Mutating a minibinder against a VOC domain-containing protein

The target was a VOC domain-containing protein from unclassified Planctomycetota, possibly a single domain of it.

Target sequence: MARFHHVGVPSKVRRDGETYLEGGKVHITDPGRHPYGFEYLRFERGSPLPKELQTMPHVAFMVESVEAALEGEKVVLPPLDATPELRVAFIMKDGVLIEVMQRR

Starting binder sequence: SFEEERREMLRTLRFFFRNIAYFRRELRRLRNNGDGGDEEDEEQYRFAQRMLAFFMRVAALLLREFQRFEARERRR

In silico complex, binder last:
Amino acid sequence: MARFHHVGVPSKVRRDGETYLEGGKVHITDPGRHPYGFEYLRFERGSPLPKELQTMPHVAFMVESVEAALEGEKVVLPPLDATPELRVAFIMKDGVLIEVMQRR
Amino acid sequence: SFEEERREMLRTLRFFFRNIAYFRRELRRLRNNGDGGDEEDEEQYRFAQRMLAFFMRVAALLLREFQRFEARERRR
């Protein structure tokens, strides 16, 4: 039931079209504007996000329920509302950092 | 539906295999042309190695999910 959404790539390179997410101290690009569908993430020093998110590429899927997707999985970042319309969490599975996202 | 889900899974697999091929070419390029021993060239090479490993791991996971998906549909 999961639908692939994007690949996230940590990078120290400043890029055009970055949006700043203050709560995570991270600048992100829009994967829909990238020819290969990548979301680049540039973290500031002091980001409160787990270091896995700051150092590892991740794959993101849209799911029906974030809580259901986390059952039995190793949680890296517990569920949070990234926007009023989008709930996200991160897990580690088979050495892969996976983002699960649920539209509200 | 089964057909929609199958098409989506195959599209996703193709995306990951295409990136595997890209990063294999990138590693060859960096080894052949950028092998000067400086820190920036080594960082680019290590980055490409990490990306290739990532795409291969995800592809393996997704292939297993696809095989499970097809096995379930045959039992119907």

All structures and binding outcomes here were predicted by computation, and none was measured.

Variant 1. Phe15Trp + Phe47Met + Phe55Leu gave a poorer predicted binder than the starting design, which remained the reference. On the binder's first helix, Trp15 kept the packing against target Phe4 and Val7, extended it to Tyr36, Gly37 and Phe38, and hydrogen-bonded to the Tyr36 backbone. On the second helix, Met47 only grazed target Val9, where phenylalanine had packed, and Leu55 lost target Val7 and Phe38. These losses may have outweighed the tryptophan's gains.

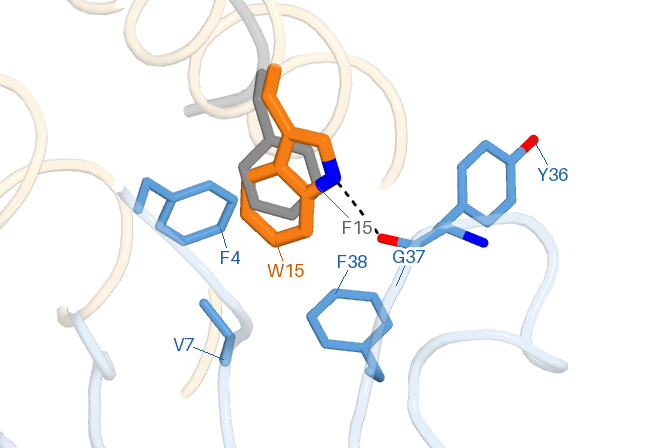
Phe15Trp beside target Phe4, Val7, Tyr36, Gly37 and Phe38, with the old side chain gray, the new one orange and target residues blue. Dashes in these pictures mark polar contacts in a single prediction; the description keeps to bonds found in a majority of the models.

Variant 2. Thr12Leu + Phe54Asp + Arg57Lys scored far below the reference, and no reliable complex was predicted. Binder Thr12 had rested on target Phe4, while Arg57 had only brushed the target. Binder Phe54 had covered target Val7, Pro57, His58 and Val59. Burying a carboxylate on that largely nonpolar patch would be costly, making Asp54 the likeliest cause, though it was not tested alone.

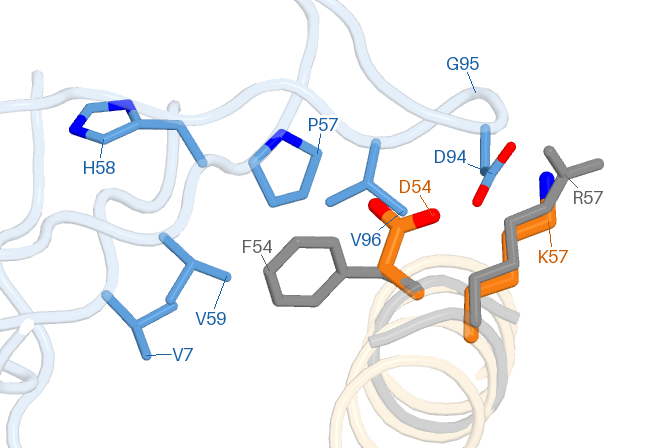
Phe54Asp and Arg57Lys with target Val7, Pro57, His58, Val59, Asp94, Gly95 and Val96.

Variant 3. Phe47Val + Phe55Tyr + Arg64Gln was predicted to bind much more weakly, without a dependable docking arrangement. Valine shortened the side chain that had reached target Val9, and tyrosine added a hydroxyl to the ring facing target Val7 and Phe38. Glutamine removed the charge behind the salt bridge to target Asp94. Any of these could have contributed.

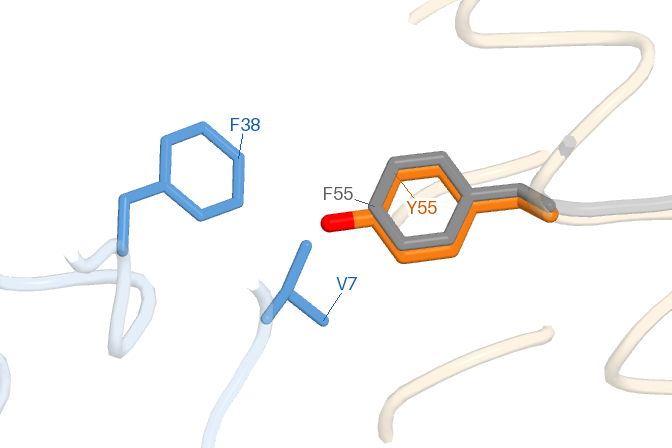
Phe55Tyr with target Val7 and Phe38.

Variant 4. Phe15Met + Phe47Tyr + Leu61Trp was expected to reduce affinity sharply, and the binder could not be placed with confidence. The original residues had packed against target Phe4 and Val7, Val9, and Lys93, respectively. A bulky tryptophan may have crowded the Lys93 region, but its effect could not be separated from the loss of a ring at 15 or the added hydroxyl at 47.

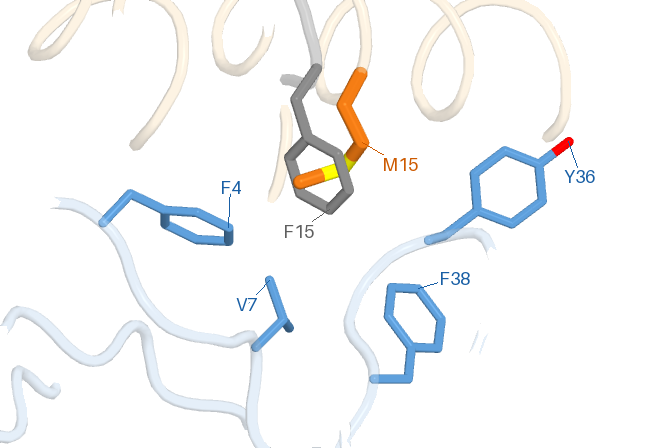
Phe15Met with target Phe4, Val7, Tyr36 and Phe38.

Variant 5. Tyr22His + Leu27Ile + Phe66Tyr was a better predicted binder and became the reference. None of these positions held a steady contact with the target before or after. Elsewhere, binder Arg57 gained packing on target Gly95 and Val96, and binder Leu61 on target Asp94. The helices may have settled differently, but the contacts did not show how the mutations caused this.

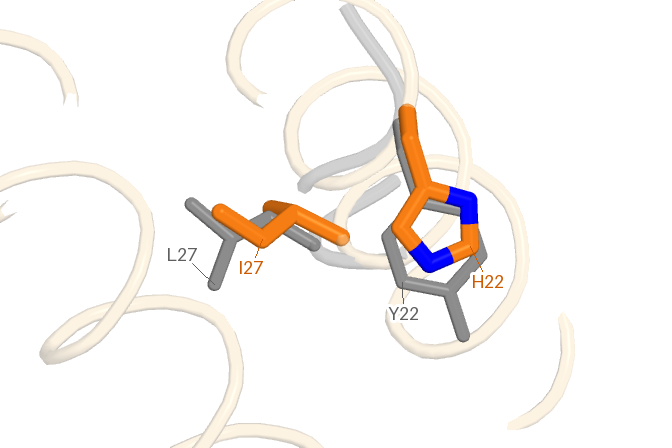
Tyr22His and Leu27Ile, with no target residue close enough to be drawn.

Variant 6. Glu5Asp + Phe54Ile + Phe55Tyr scored far below the new reference and yielded no trustworthy complex. Binder Glu5 had lain against target Met1, and the adjacent phenylalanines had together spanned target Val7, Phe38 and Pro57 through Val59. Branched isoleucine probably could not reproduce the flat face of Phe54, while Tyr55 again brought a polar group to a nonpolar surface.

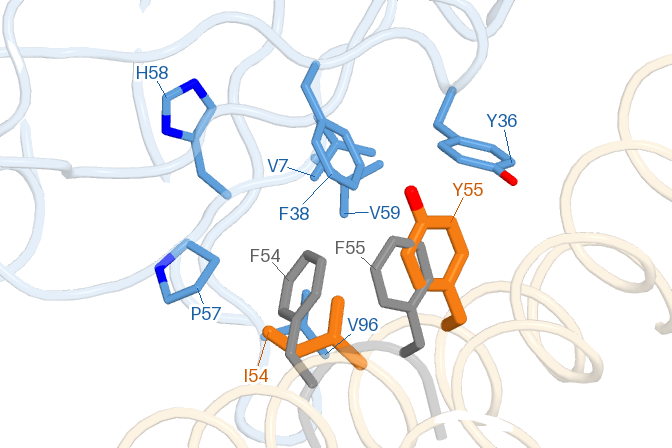
Phe54Ile and Phe55Tyr with target Val7, Tyr36, Phe38, Pro57, His58, Val59 and Val96.

Variant 7. Glu5Tyr + Phe54Val + Phe55Met was a far poorer predicted binder, with its position on the target left uncertain. Besides altering the contact with target Met1, it removed both rings from the patch around target Val7. Valine and methionine were still hydrophobic, which suggested that size and shape mattered here as well.

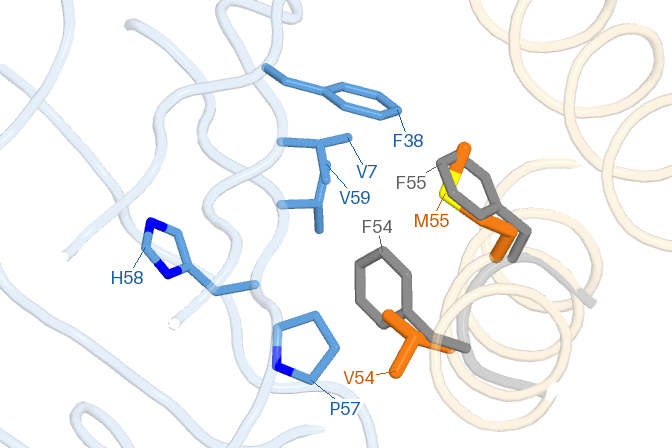
Phe54Val and Phe55Met, with the variant laid onto the earlier design's pose, near target Val7, Phe38, Pro57, His58 and Val59.

Variant 8. Phe16Leu + Phe54Met + Leu61Met was expected to hurt binding severely, and no convincing complex emerged. Binder Phe16 had packed on target Phe4, Val7 and Val59, sharing the valines with Phe54, while Leu61 had lain against target Lys93, Asp94 and Val96. Losing an aromatic ring from each helix plausibly left their shared surface poorly filled.

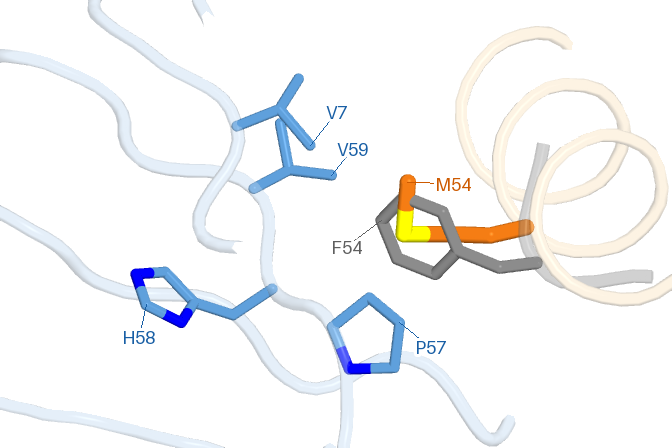
Phe54Met with target Val7, Pro57, His58 and Val59.

Variant 9. Leu61Tyr + Leu62Phe was predicted to bind far more weakly, with no reliable bound arrangement. In the reference, Leu61 fitted against target Lys93, Asp94 and Val96, and Leu62 just reached target Phe61. Larger rings might have filled more space, but the result suggested that this part of the second helix had little room for them.

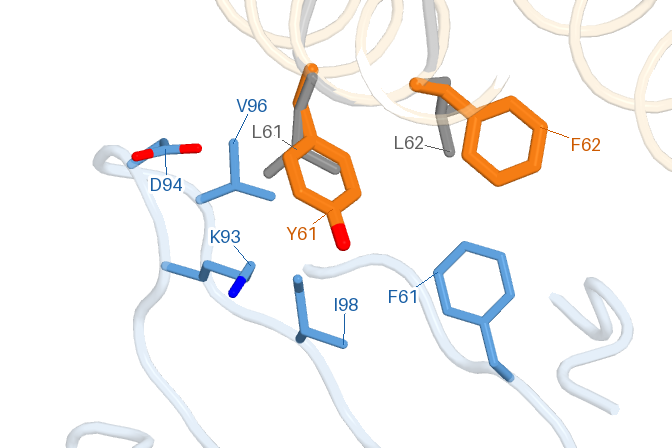
Leu61Tyr and Leu62Phe with target Phe61, Lys93, Asp94, Val96 and Ile98.

Variant 10. Phe54Arg + Phe55Ala + Leu61Met scored far below the reference and could not be docked confidently. Arginine brought a charge to the site over target Pro57 and Val59, and alanine removed most of the side chain covering target Val7 and Phe38. Both seemed ill suited to nonpolar packing, although the change at binder position 61 could also have mattered.

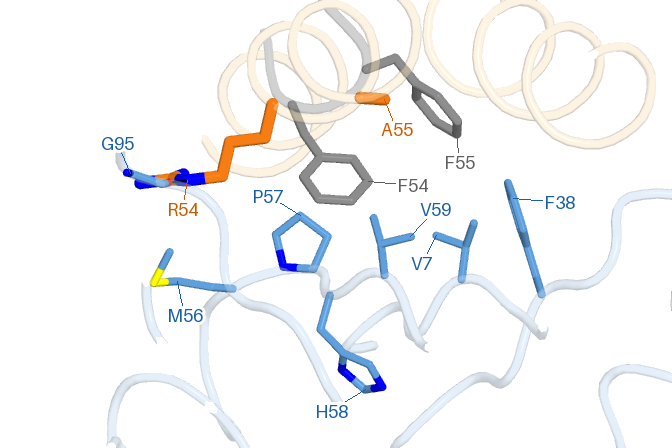
Phe54Arg and Phe55Ala with target Val7, Phe38, Met56, Pro57, His58, Val59 and Gly95.

Variant 11. Phe15Val + Phe16Tyr was expected to reduce affinity greatly, and its binding mode was unresolved. Both phenylalanines had packed on target Phe4 and Val7, with Phe15 also reaching target Tyr36 and Phe16 reaching target Val59. Valine offered less surface and is less favorable in a helix, while the tyrosine hydroxyl may have lacked a polar partner.

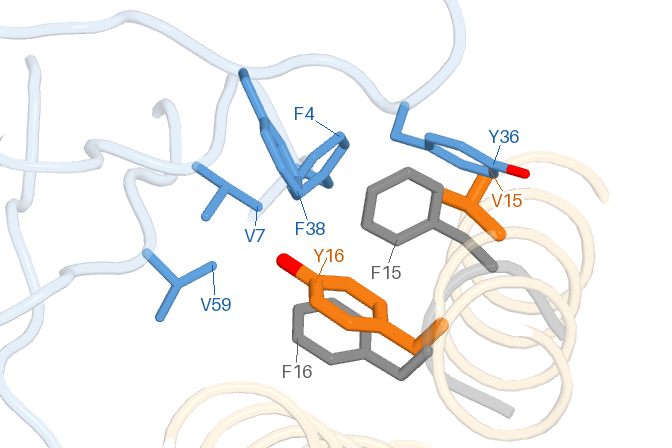
Phe15Val and Phe16Tyr with target Phe4, Val7, Tyr36, Phe38 and Val59.

Variant 12. Arg50Val + Ala53Asp + Gln67Glu was predicted to bind more tightly and was carried forward as the reference. Arg50 had made no lasting contact, whereas Val50 packed on target Pro57. Binder positions 53 and 67 stayed out of contact. A compact nonpolar side chain against the proline ring was a plausible, though unisolated, source of the gain. It came even as binder Phe16 lost target Val59 and binder Arg57 lost target Gly95.

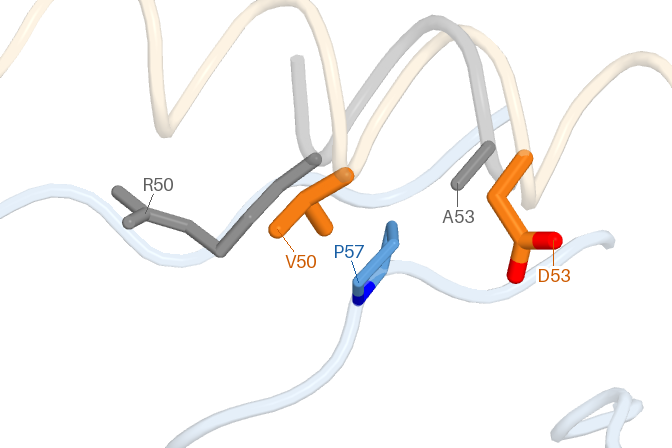
Arg50Val and Ala53Asp with target Pro57.

Variant 13. Asn19Gly + Arg76Gln scored above the reference and replaced it. Asn19 had skimmed target Phe38, but neither Gly19 nor the terminal Gln76 touched the target steadily. Binder Glu8 gained a hydrogen bond to the backbone of target Phe4, and binder Phe16 regained target Val59. Meanwhile, binder Phe54 lost target Val7 and binder Arg57 lost target Val96. Removing the asparagine side chain may have let the first helix sit more closely, an indirect and uncertain explanation.

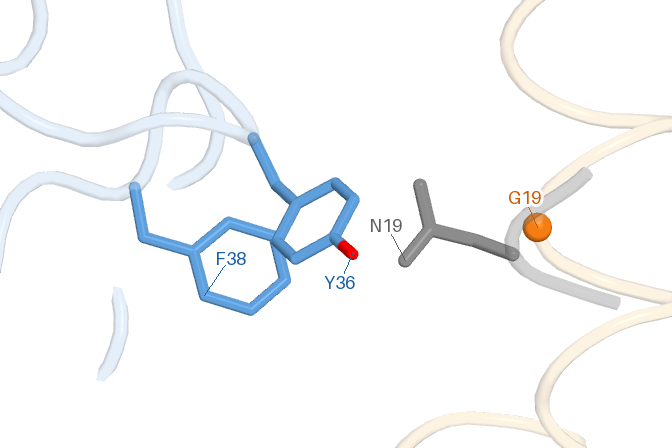
Asn19Gly with target Tyr36 and Phe38.

Variant 14. Arg7Ala + Arg14Gln left predicted binding about the same and was not kept. Neither position on the first helix engaged the target steadily, before or after, so these positive charges appeared dispensable.

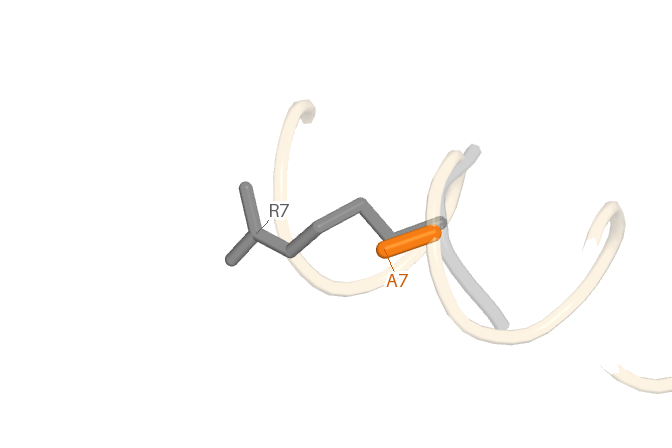
Arg7Ala, with no target residue close enough to be drawn.

Variant 15. Phe54Met + Glu65Leu was a much poorer predicted binder. Met54 still packed on target Pro57, His58 and Val59, and Leu65 gave up only a marginal contact with target Lys93. Elsewhere, binder Glu8 lost its backbone hydrogen bond, binder Phe16 lost target Val7, and binder Leu61 lost target Val96. Binder Arg57 did gain packing on target Val96 and a hydrogen bond to the target Asp94 backbone. Flexible methionine perhaps reached the same neighbors as the ring without supporting the surrounding interface as well.

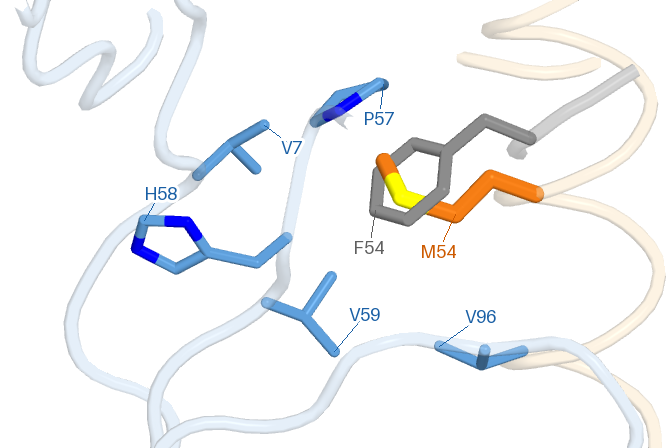
Phe54Met with target Val7, Pro57, His58, Val59 and Val96.

Variant 16. Glu4Tyr + Phe15Lys + Phe23Gln was expected to hurt binding, and the reference stood. Lys15 kept contact with target Phe4 but lost target Val7. Binder position 4 traded a faint contact with target Met1 for one with target Arg3, and position 23 no longer brushed target Phe38. Binder Glu8 lost both its packing on target Arg3 and its hydrogen bond, although binder Phe54 regained target Val7. The first helix seemed less well seated, possibly because lysine covered less nonpolar surface.

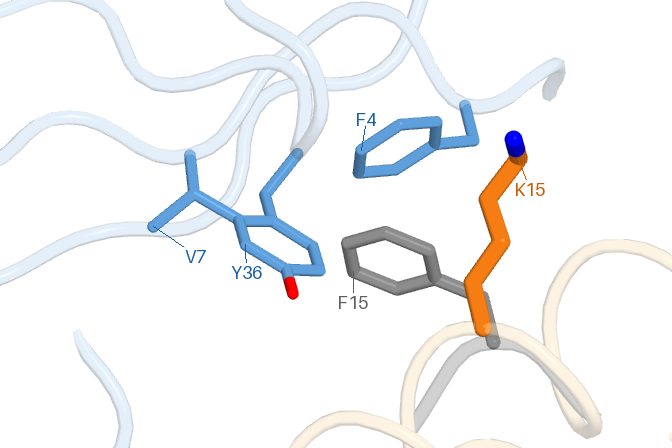
Phe15Lys with target Phe4, Val7 and Tyr36.

Variant 17. Phe2Tyr + Glu8Met + Arg28Glu scored about level with the reference and was not adopted. Binder positions 2 and 28 remained out of steady contact. Met8 kept the packing on target Arg3 and added target Met1, but gave up the hydrogen bond to the target Phe4 backbone. The extra packing may have offset that loss.

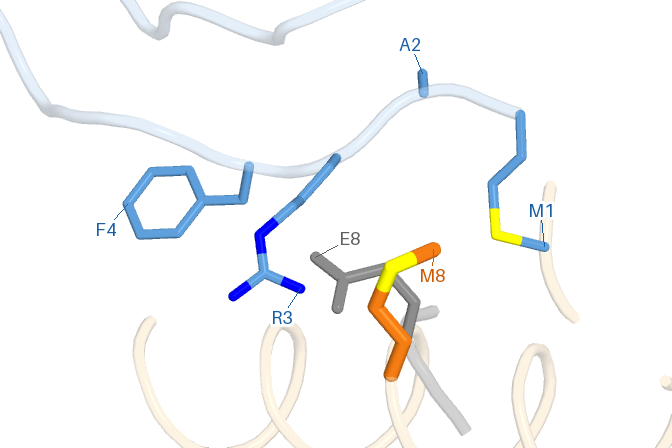
Glu8Met with target Met1, Ala2, Arg3 and Phe4.

The best design was variant 13, which also carried the mutations of variants 5 and 12. It was a far better predicted binder than the starting design, with a confidently modelled interface.

Final binder sequence: SFEEERREMLRTLRFFFRGIAHFRREIRRLRNNGDGGDEEDEEQYRFAQVMLDFFMRVAALLLREYERFEARERRQ

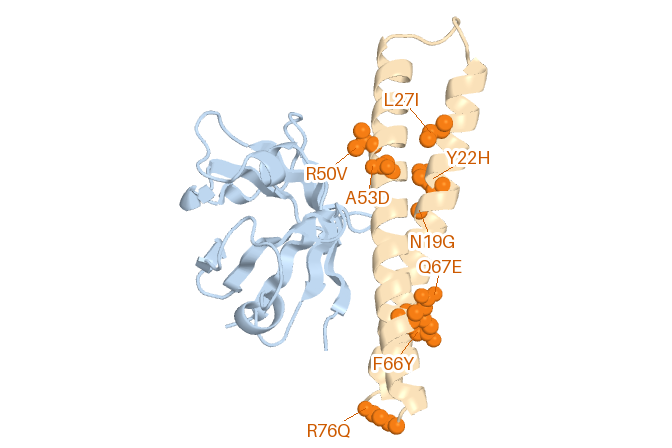
The whole final complex, with the target pale blue, the binder pale orange and side chains that differ from the start shown as orange spheres.

The predictions favored broad nonpolar packing across the target's strands. On the binder's first helix, this meant Phe15 and Phe16 over target Phe4 and Val7, supported by Thr12. On the second, it meant Phe54 over target Pro57, His58 and Val59, Phe55 against target Val7 and Phe38, and Phe47 on target Val9. Aliphatic binder residues completed the surface: Val50 and Met51 on target Pro57, Val58 on target Val59 and Val96, and Leu61 on target Lys93 and Val96. At the edges, binder Arg64 paired with target Asp94, and binder position 8 appeared to accept either hydrogen-bonding glutamate or nonpolar methionine.

Because mutations always came in groups, these preferences remained inferences. The predictions favored keeping the interface phenylalanines, especially Phe54, and seeking gains at the rim or outside the contact surface. They argued against shrinking those rings, giving them hydroxyls, replacing them with charged residues, or placing bulky aromatics at binder positions 61 and 62.